# Design review: a minibinder against a Fido domain-containing protein

The binder covers a mostly helical surface on a Fido domain-containing protein from the Bacteroidota/Chlorobiota group. Hydrophobic side chains there lie among acidic and basic ones, with a strand and loops from both ends of the chain completing the site. The 71-residue minibinder meets it with its second and third helices.

Target sequence: MTYLDKEDITYINQRTVAEHGGNFMPPYNFLHEENLDYLLEAVQADMFDEPLYPTITDKAAVYCYNIICNHIFSDGNKRTGLEAALAFLKLNGHRISRELPKDDLYDFILIVASGQSSLDECREWFAANVVPFA

Starting binder: SIEELKRLTNRLARRIIAANARGAPDEEVNELVEAYFNAFLALGGSPGVSEELAREFFMQVIQISVFVDSR

Backbone model:
């Protein structure tokens, strides 16, 4: 299984802020850098000798939820969280189902950002909407 | 071979960029994207891939992912 590292997530934030606008706090736009370090450990964590987040869709949800809800960057957290999750899925031969309307994808991200989704609900959402490559 | 997978991966990356620049239909771009990531996955499973080579390709992969998703 292929994971994102710190440089990857930082690059994604830099690109999304450059393309869609937003405040950028040099050098790397971190608001809570420690929460990125925490995310990178958590996504591969074990508990009782079992993966805490065992599936590809669980791990995608961990990237998405933690980037959005733990305010890792000063700006662009919603788009960064989404794009990190999508990149992780593609790196592991998966994608969001094309049957899902694009507006429903964006609406879910807003639900997460507003605090109306738990991590477990986010995991369920990814599990319902992710398919392997054809 | 590793060299054949590298050439395929680089060619697919260029085709994705070109298809987007000419406004190709989503179906065409989606097929290229899946072929690109499948080629990268095959490369990552190949014996003899150095750490430096893996890292260089990994940054390209992230750049392509962001490029496609920002369409």
């Amino acid at each position: 299984m292929t994971y994102l590292d710190k440089e990857d997530i930082t690059y994604i934030n830099q690109r999304t802020v450059a393309e869609h606008g937003g405040n950028f706090m040099p050098p790397y736009n971190f608001l809570h850098e420690e929460n990125l370090d925490y995310l990178l450990e958590a996504v591969q964590a074990d508990m009782f000798d079992e993966p805490l987040y065992p599936t590809i869709t669980d791990k995608a949800a961990v990237y998405c939820y933690n980037i959005i809800c733990n305010h890792i960057f000063s700006d662009g957290n919603k788009r960064t969280g989404l794009e990190a999750a999508l990149a992780f899925l593609k790196l592991n031969g998966h994608r969001i189902s094309r049957e899902l309307p694009k507006d429903d994808l964006y609406d879910f991200i807003l639900i997460v950002a507003s605090g109306q989704s738990s991590l477990d609900e986010c995991r369920e959402w990814f599990a319902a909407n992710v398919v392997p490559f054809a | 071979s590793i060299e054949e997978l590298k050439r395929l991966t680089n060619r697919l990356a260029r085709r994705i960029i070109a298809a987007n620049a000419r406004g190709a239909p989503d179906e065409e771009v989606n097929e290229l994207v899946e072929a690109y990531f499948n080629a990268f996955l095959a490369l990552g499973g190949s014996p003899g891939v150095s750490e430096e080579l893996a890292r260089e390709f990994f940054m390209q992969v992230i750049q392509i992912s962001v490029f496609v998703d920002s369409r």

All structures here are computed, and every effect on binding is a judgment drawn from a predicted interface rather than a measurement. Each trial mutates the baseline, meaning the best binder so far.

## Trial 1: Asn30→Trp and Ser65→Leu

Together, Asn30→Trp and Ser65→Leu are predicted to be very harmful. In the baseline, Asn30 rests against target Arg98, while Ser65 touches target Ala87 and hydrogen-bonds to target Lys90. Leucine cannot make that bond, but the variant has no reliable placement, so the cause is uncertain.

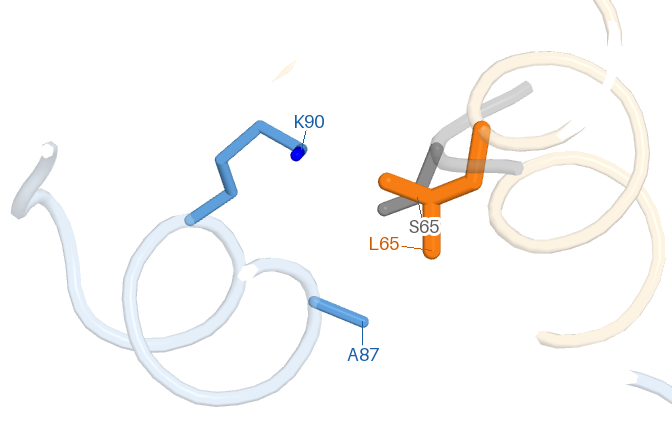
Ser65→Leu, overlaid on the earlier design's pose, with the old side chain gray, the new one orange and target Ala87 and Lys90 blue. Dashes in these pictures mark polar contacts in a single prediction; some don't hold up in repeat predictions, and the text doesn't count them.

## Trial 2: Glu34→Gln

Glu34→Gln reduces predicted binding. From helix 2, Glu34 forms salt bridges with target Arg95 and Arg98, touches target Phe133 and hydrogen-bonds to the backbone of target Ala134. Glutamine is similar in size but neutral, which suggests that the charge matters, although its own contacts cannot be modelled confidently.

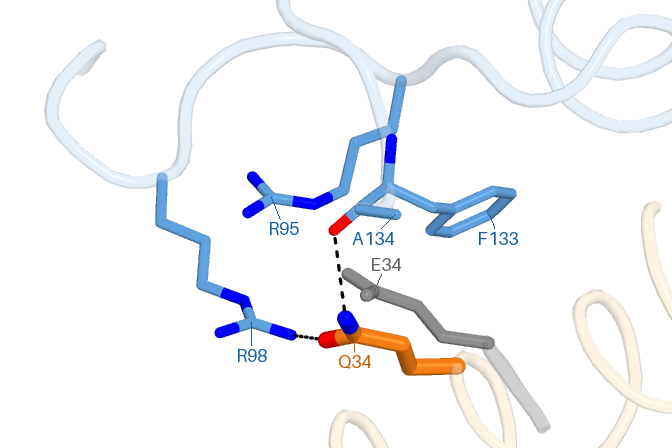
Glu34→Gln beside target Arg95, Arg98, Phe133 and Ala134.

## Trial 3: Glu34→Phe

With Glu34→Phe, predicted binding falls sharply. Where this variant sits is unclear, but phenylalanine cannot form salt bridges with the target's arginines, and its bulk may add to the cost.

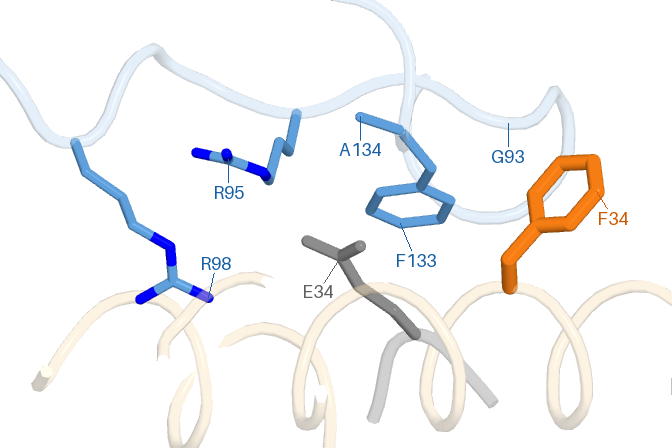
Glu34→Phe among target Gly93, Arg95, Arg98, Phe133 and Ala134.

## Trial 4: Asn30→Arg

Asn30→Arg is predicted to be harmful. The new side chain still lies against target Arg98, but now brings a like charge close to it, probably causing repulsion. Among other losses, binder Glu34 gives up its hydrogen bond to target Ala134.

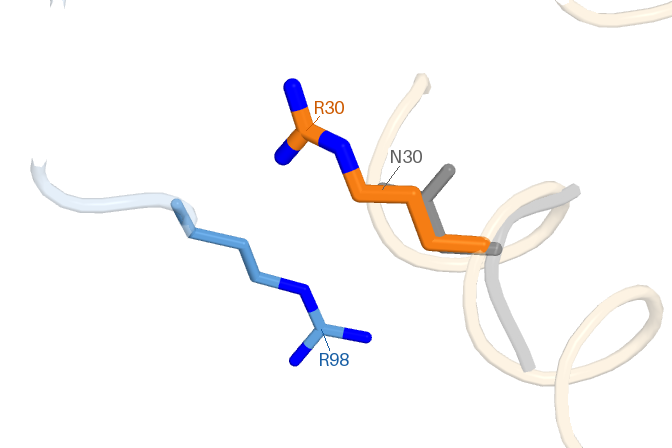
Asn30→Arg next to target Arg98.

## Trial 5: Phe37→Leu and Phe58→Lys

Pairing Phe37→Leu with Phe58→Lys improves predicted binding, and both enter the baseline. On helix 2, Leu37 keeps the contacts with target Lys90 and Phe133. On helix 3, Lys58 still touches target Thr2 and Leu91, while adding salt bridges to target Asp5 and Asp8 and a hydrogen bond to the backbone of target Tyr3. Binder Arg55 loses its bridges to those aspartates. Lysine's long, positively tipped chain seems suited to this acidic edge, though this trial alone cannot apportion the gain.

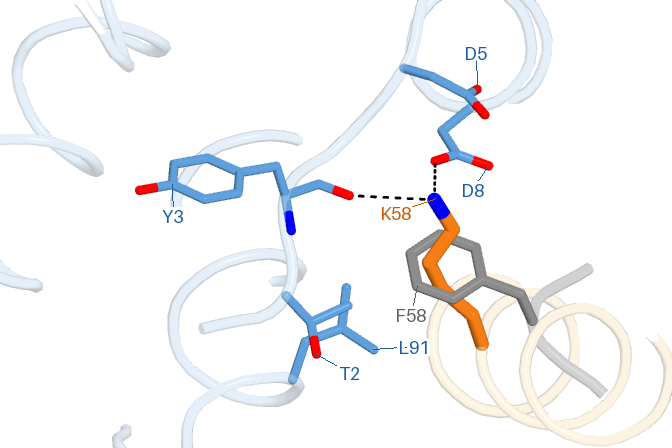
Phe58→Lys with target Thr2, Tyr3, Asp5, Asp8 and Leu91.

## Trial 6: Val66→Leu

Val66→Leu is predicted to be helpful and is carried forward. Valine at this helix 3 position contacts target Ile12 and Arg15, and leucine also reaches target Tyr11 and Glu83. The longer side chain plausibly fills space that valine leaves open.

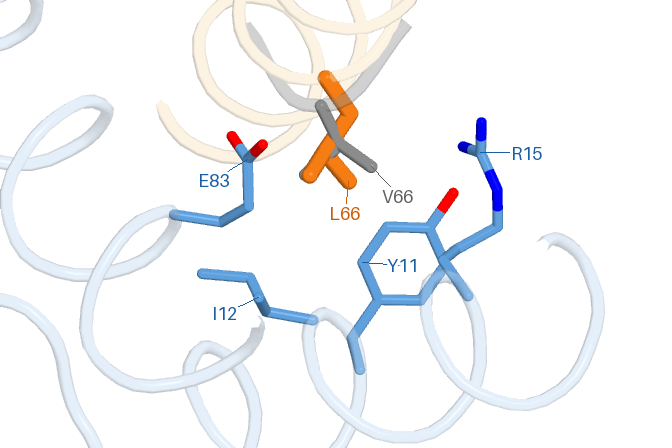
Val66→Leu against target Tyr11, Ile12, Arg15 and Glu83.

## Trial 7: Leu37→Val and Ile62→Phe

Combining Leu37→Val and Ile62→Phe reduces predicted binding. Val37 keeps leucine's partners with a smaller side chain. On helix 3, Ile62 sits among target Leu4, Asp8, Tyr11 and Ile12, and phenylalanine extends to target Ala87 and Leu91 as well. However, binder Lys58 loses its salt bridge to target Asp5. Thinner packing at 37 or crowding at 62 could be responsible.

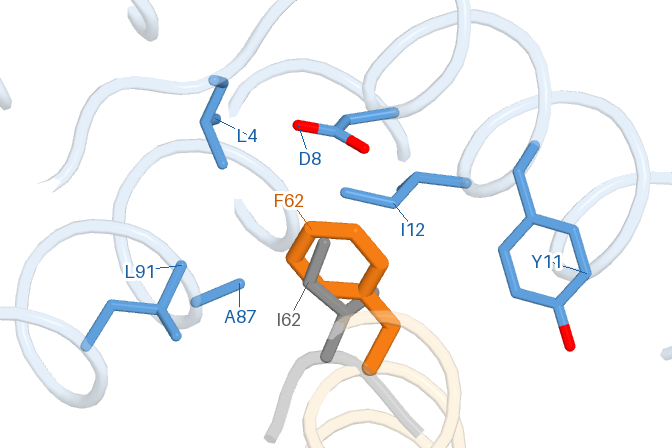
Ile62→Phe amid target Leu4, Asp8, Tyr11, Ile12, Ala87 and Leu91.

## Trial 8: Leu41→Arg

Leu41→Arg leaves predicted binding essentially unchanged and is not kept. This helix 2 residue stays against target Leu91 and trades target Phe133 for Gly93. Arginine's hydrocarbon stem may stand in for leucine.

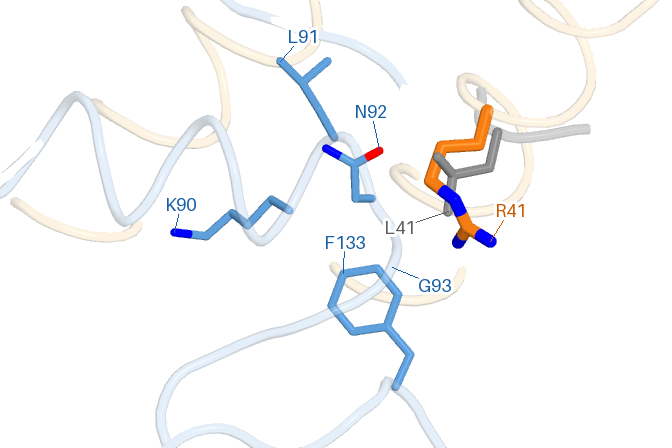
Leu41→Arg near target Lys90, Leu91, Asn92, Gly93 and Phe133.

## Trial 9: Ile62→Phe and Arg71→Glu

When Ile62→Phe accompanies Arg71→Glu, predicted binding is greatly reduced. Phe62 adds a contact with target Ala87, but binder Lys58 again loses target Asp5, and binder Gln63 parts from target Tyr11. The binder's terminal residue only grazes the target, at Lys102 before and also at Arg79 and Tyr106 afterward. The repeated pattern suggests that the ring disturbs its neighbors, but Phe62 is not tested alone.

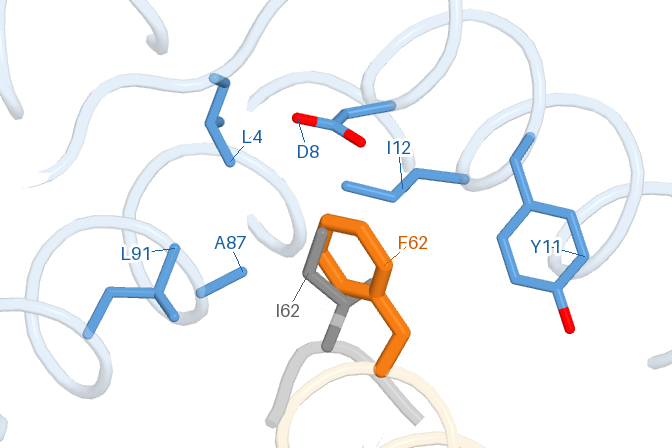
Ile62→Phe with target Leu4, Asp8, Tyr11, Ile12, Ala87 and Leu91.

## Trial 10: Arg55→Ala

Arg55→Ala is predicted to be harmless but offers no gain, so the baseline stands. In the current baseline, Arg55 on helix 3 forms salt bridges with target Asp5 and Asp8, whereas alanine makes no consistent contact. Those bridges may be dispensable because binder Lys58 engages the same aspartates.

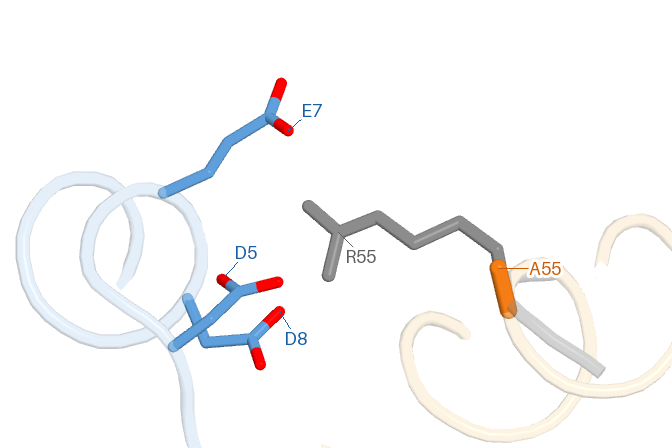
Arg55→Ala beside target Asp5, Glu7 and Asp8.

## Trial 11: Ile62→Thr and Ser70→Thr

Ile62→Thr with Ser70→Thr brings a large drop in predicted binding. Thr62 retains only target Ile12 from isoleucine's partners. Binder position 70 remains peripheral, brushing target Glu19 and now also His20. Lost hydrophobic packing at 62 is the likelier cause, though the mutations are not separated.

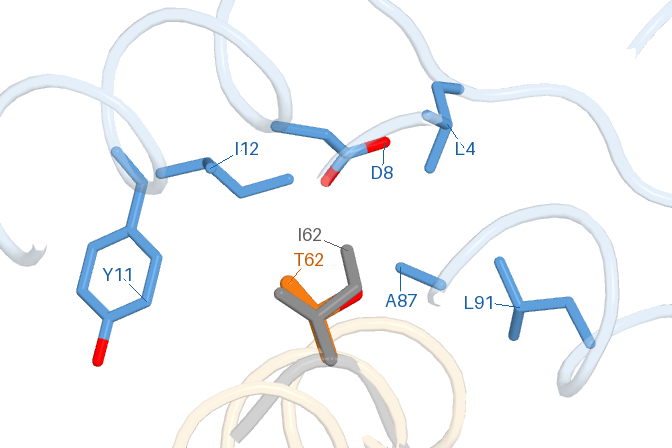
Ile62→Thr among target Leu4, Asp8, Tyr11 and Ile12.

## Trial 12: Asp69→Val

Asp69→Val is predicted to be harmful. Near the end of helix 3, Asp69 forms a salt bridge with target Lys90 despite lying close to the like-charged target Glu83. Valine keeps only the Glu83 contact, and a branched, nonpolar group may be a poor match for these charged surroundings.

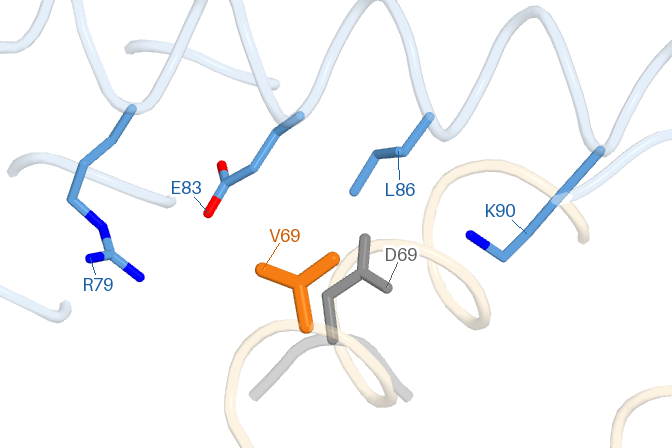
Asp69→Val near target Arg79, Glu83, Leu86 and Lys90.

## Trial 13: Ser65→Asn

After Ser65→Asn, predicted binding is reduced. Asparagine preserves serine's contacts with target Ala87 and Lys90, reaches target Leu86 and adds hydrogen bonds to target Glu83. Binder Asp69, however, loses its salt bridge to target Lys90. Fitting a larger residue here may cost more than the new bonds return.

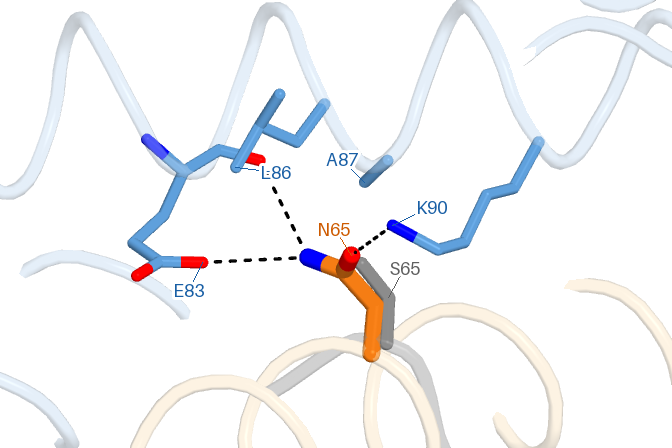
Ser65→Asn against target Glu83, Leu86, Ala87 and Lys90.

## Trial 14: Lys58→Tyr and Val61→Met

The combination of Lys58→Tyr and Val61→Met is predicted to be strongly harmful. Tyrosine keeps lysine's packing and backbone hydrogen bond, but replaces the salt bridges to target Asp5 and Asp8 with a hydrogen bond to the latter. One turn along, Val61 touches target Lys90 and Leu91, while methionine touches only the leucine. Lost charge pairing is a plausible cause, though Met61 may contribute.

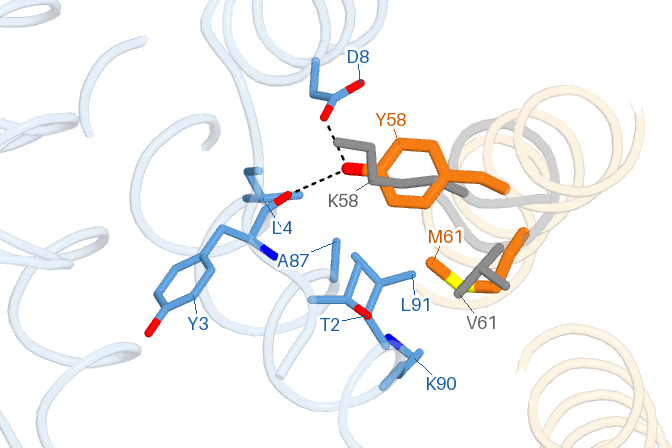
Lys58→Tyr and Val61→Met with target Thr2, Tyr3, Asp8, Lys90 and Leu91.

## Trial 15: Asp69→Gln

With Asp69→Gln, predicted binding is about the same, and aspartate stays. Glutamine lies against target Glu83 and Leu86, shedding both the like-charge pairing with the former and the salt bridge to target Lys90. Since valine also loses that bridge, glutamine's reach or polarity may explain why it is tolerated.

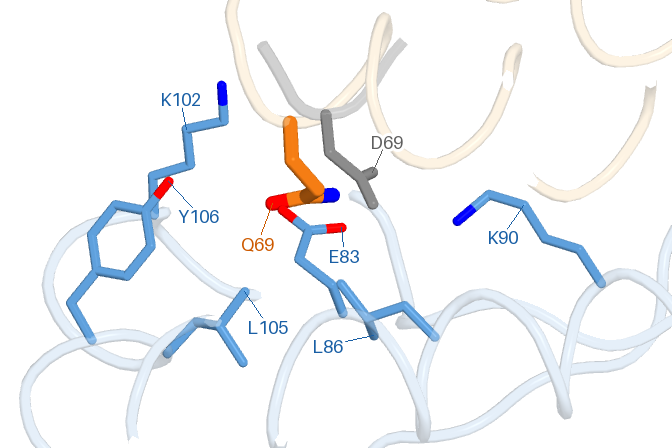
Asp69→Gln among target Glu83, Leu86, Lys90, Lys102, Leu105 and Tyr106.

## Trial 16: Leu37→Arg and Ile62→Met

Leu37→Arg plus Ile62→Met severely reduces predicted binding. No dependable model of the complex emerges, so any explanation is tentative. Arginine would put a positive charge where leucine meets target Lys90 and Phe133, and methionine may fit less snugly than isoleucine against target Tyr11 and Ile12.

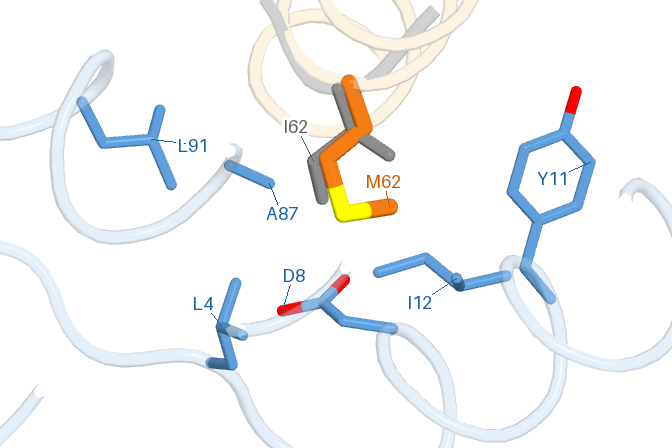
Ile62→Met with target Leu4, Asp8, Tyr11 and Ile12.

## Trial 17: Leu37→Phe

Leu37→Phe greatly improves predicted binding and joins the baseline, restoring the starting residue. Its partners remain target Lys90 and Phe133, so the contacts alone do not explain the size of the gain. The ring may cover the lysine stem and aromatic neighbor more fully. Binder Asn30 also gains a hydrogen bond to target Arg98. This result suggests that Lys58 drives the improvement in trial 5, despite Leu37.

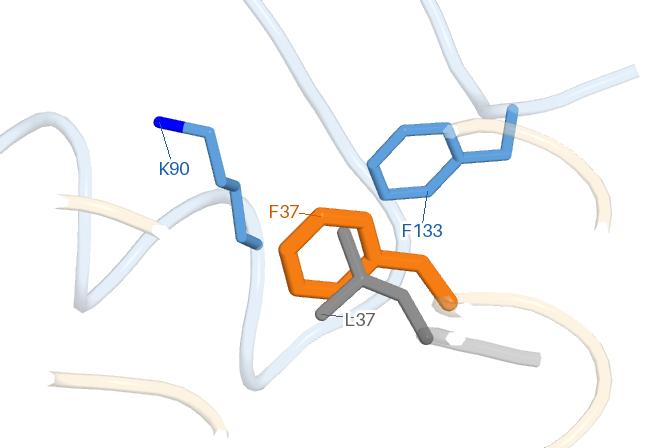
Leu37→Phe against target Lys90 and Phe133.

## What this target wants from a binder

The best design comes from trial 17. It differs from the start by Phe58→Lys and Val66→Leu, with much improved predicted binding and a confidently modelled interface.

Final binder: SIEELKRLTNRLARRIIAANARGAPDEEVNELVEAYFNAFLALGGSPGVSEELAREFKMQVIQISLFVDSR

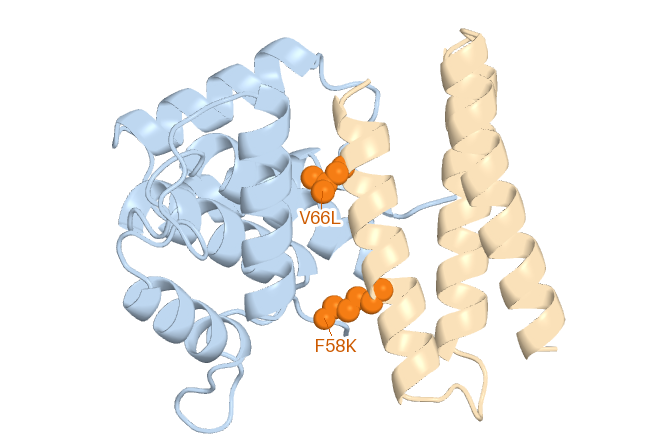
The final complex, with the target pale blue, the binder pale orange and side chains that differ from the start as orange spheres.

On binder helix 2, the predictions favor an acidic Glu34 facing target Arg95 and Arg98, and an aromatic Phe37 against target Lys90 and Phe133. On helix 3, they favor a positive Lys58 beside target Asp5 and Asp8, aliphatic Ile62 and Leu66 around target Ile12, and a small Ser65 bonded to target Lys90. The binder has some latitude at positions 41, 55 and 69, where arginine, alanine and glutamine, respectively, are predicted to be harmless.

The predictions argue against removing the binder's charge at 34, or placing arginine at 30, asparagine at 65 or valine at 69. Replacing Ile62 also looks risky, although that evidence comes entirely from paired mutations. Overall, they appear to reward matching charge and size more consistently than simply adding contacts.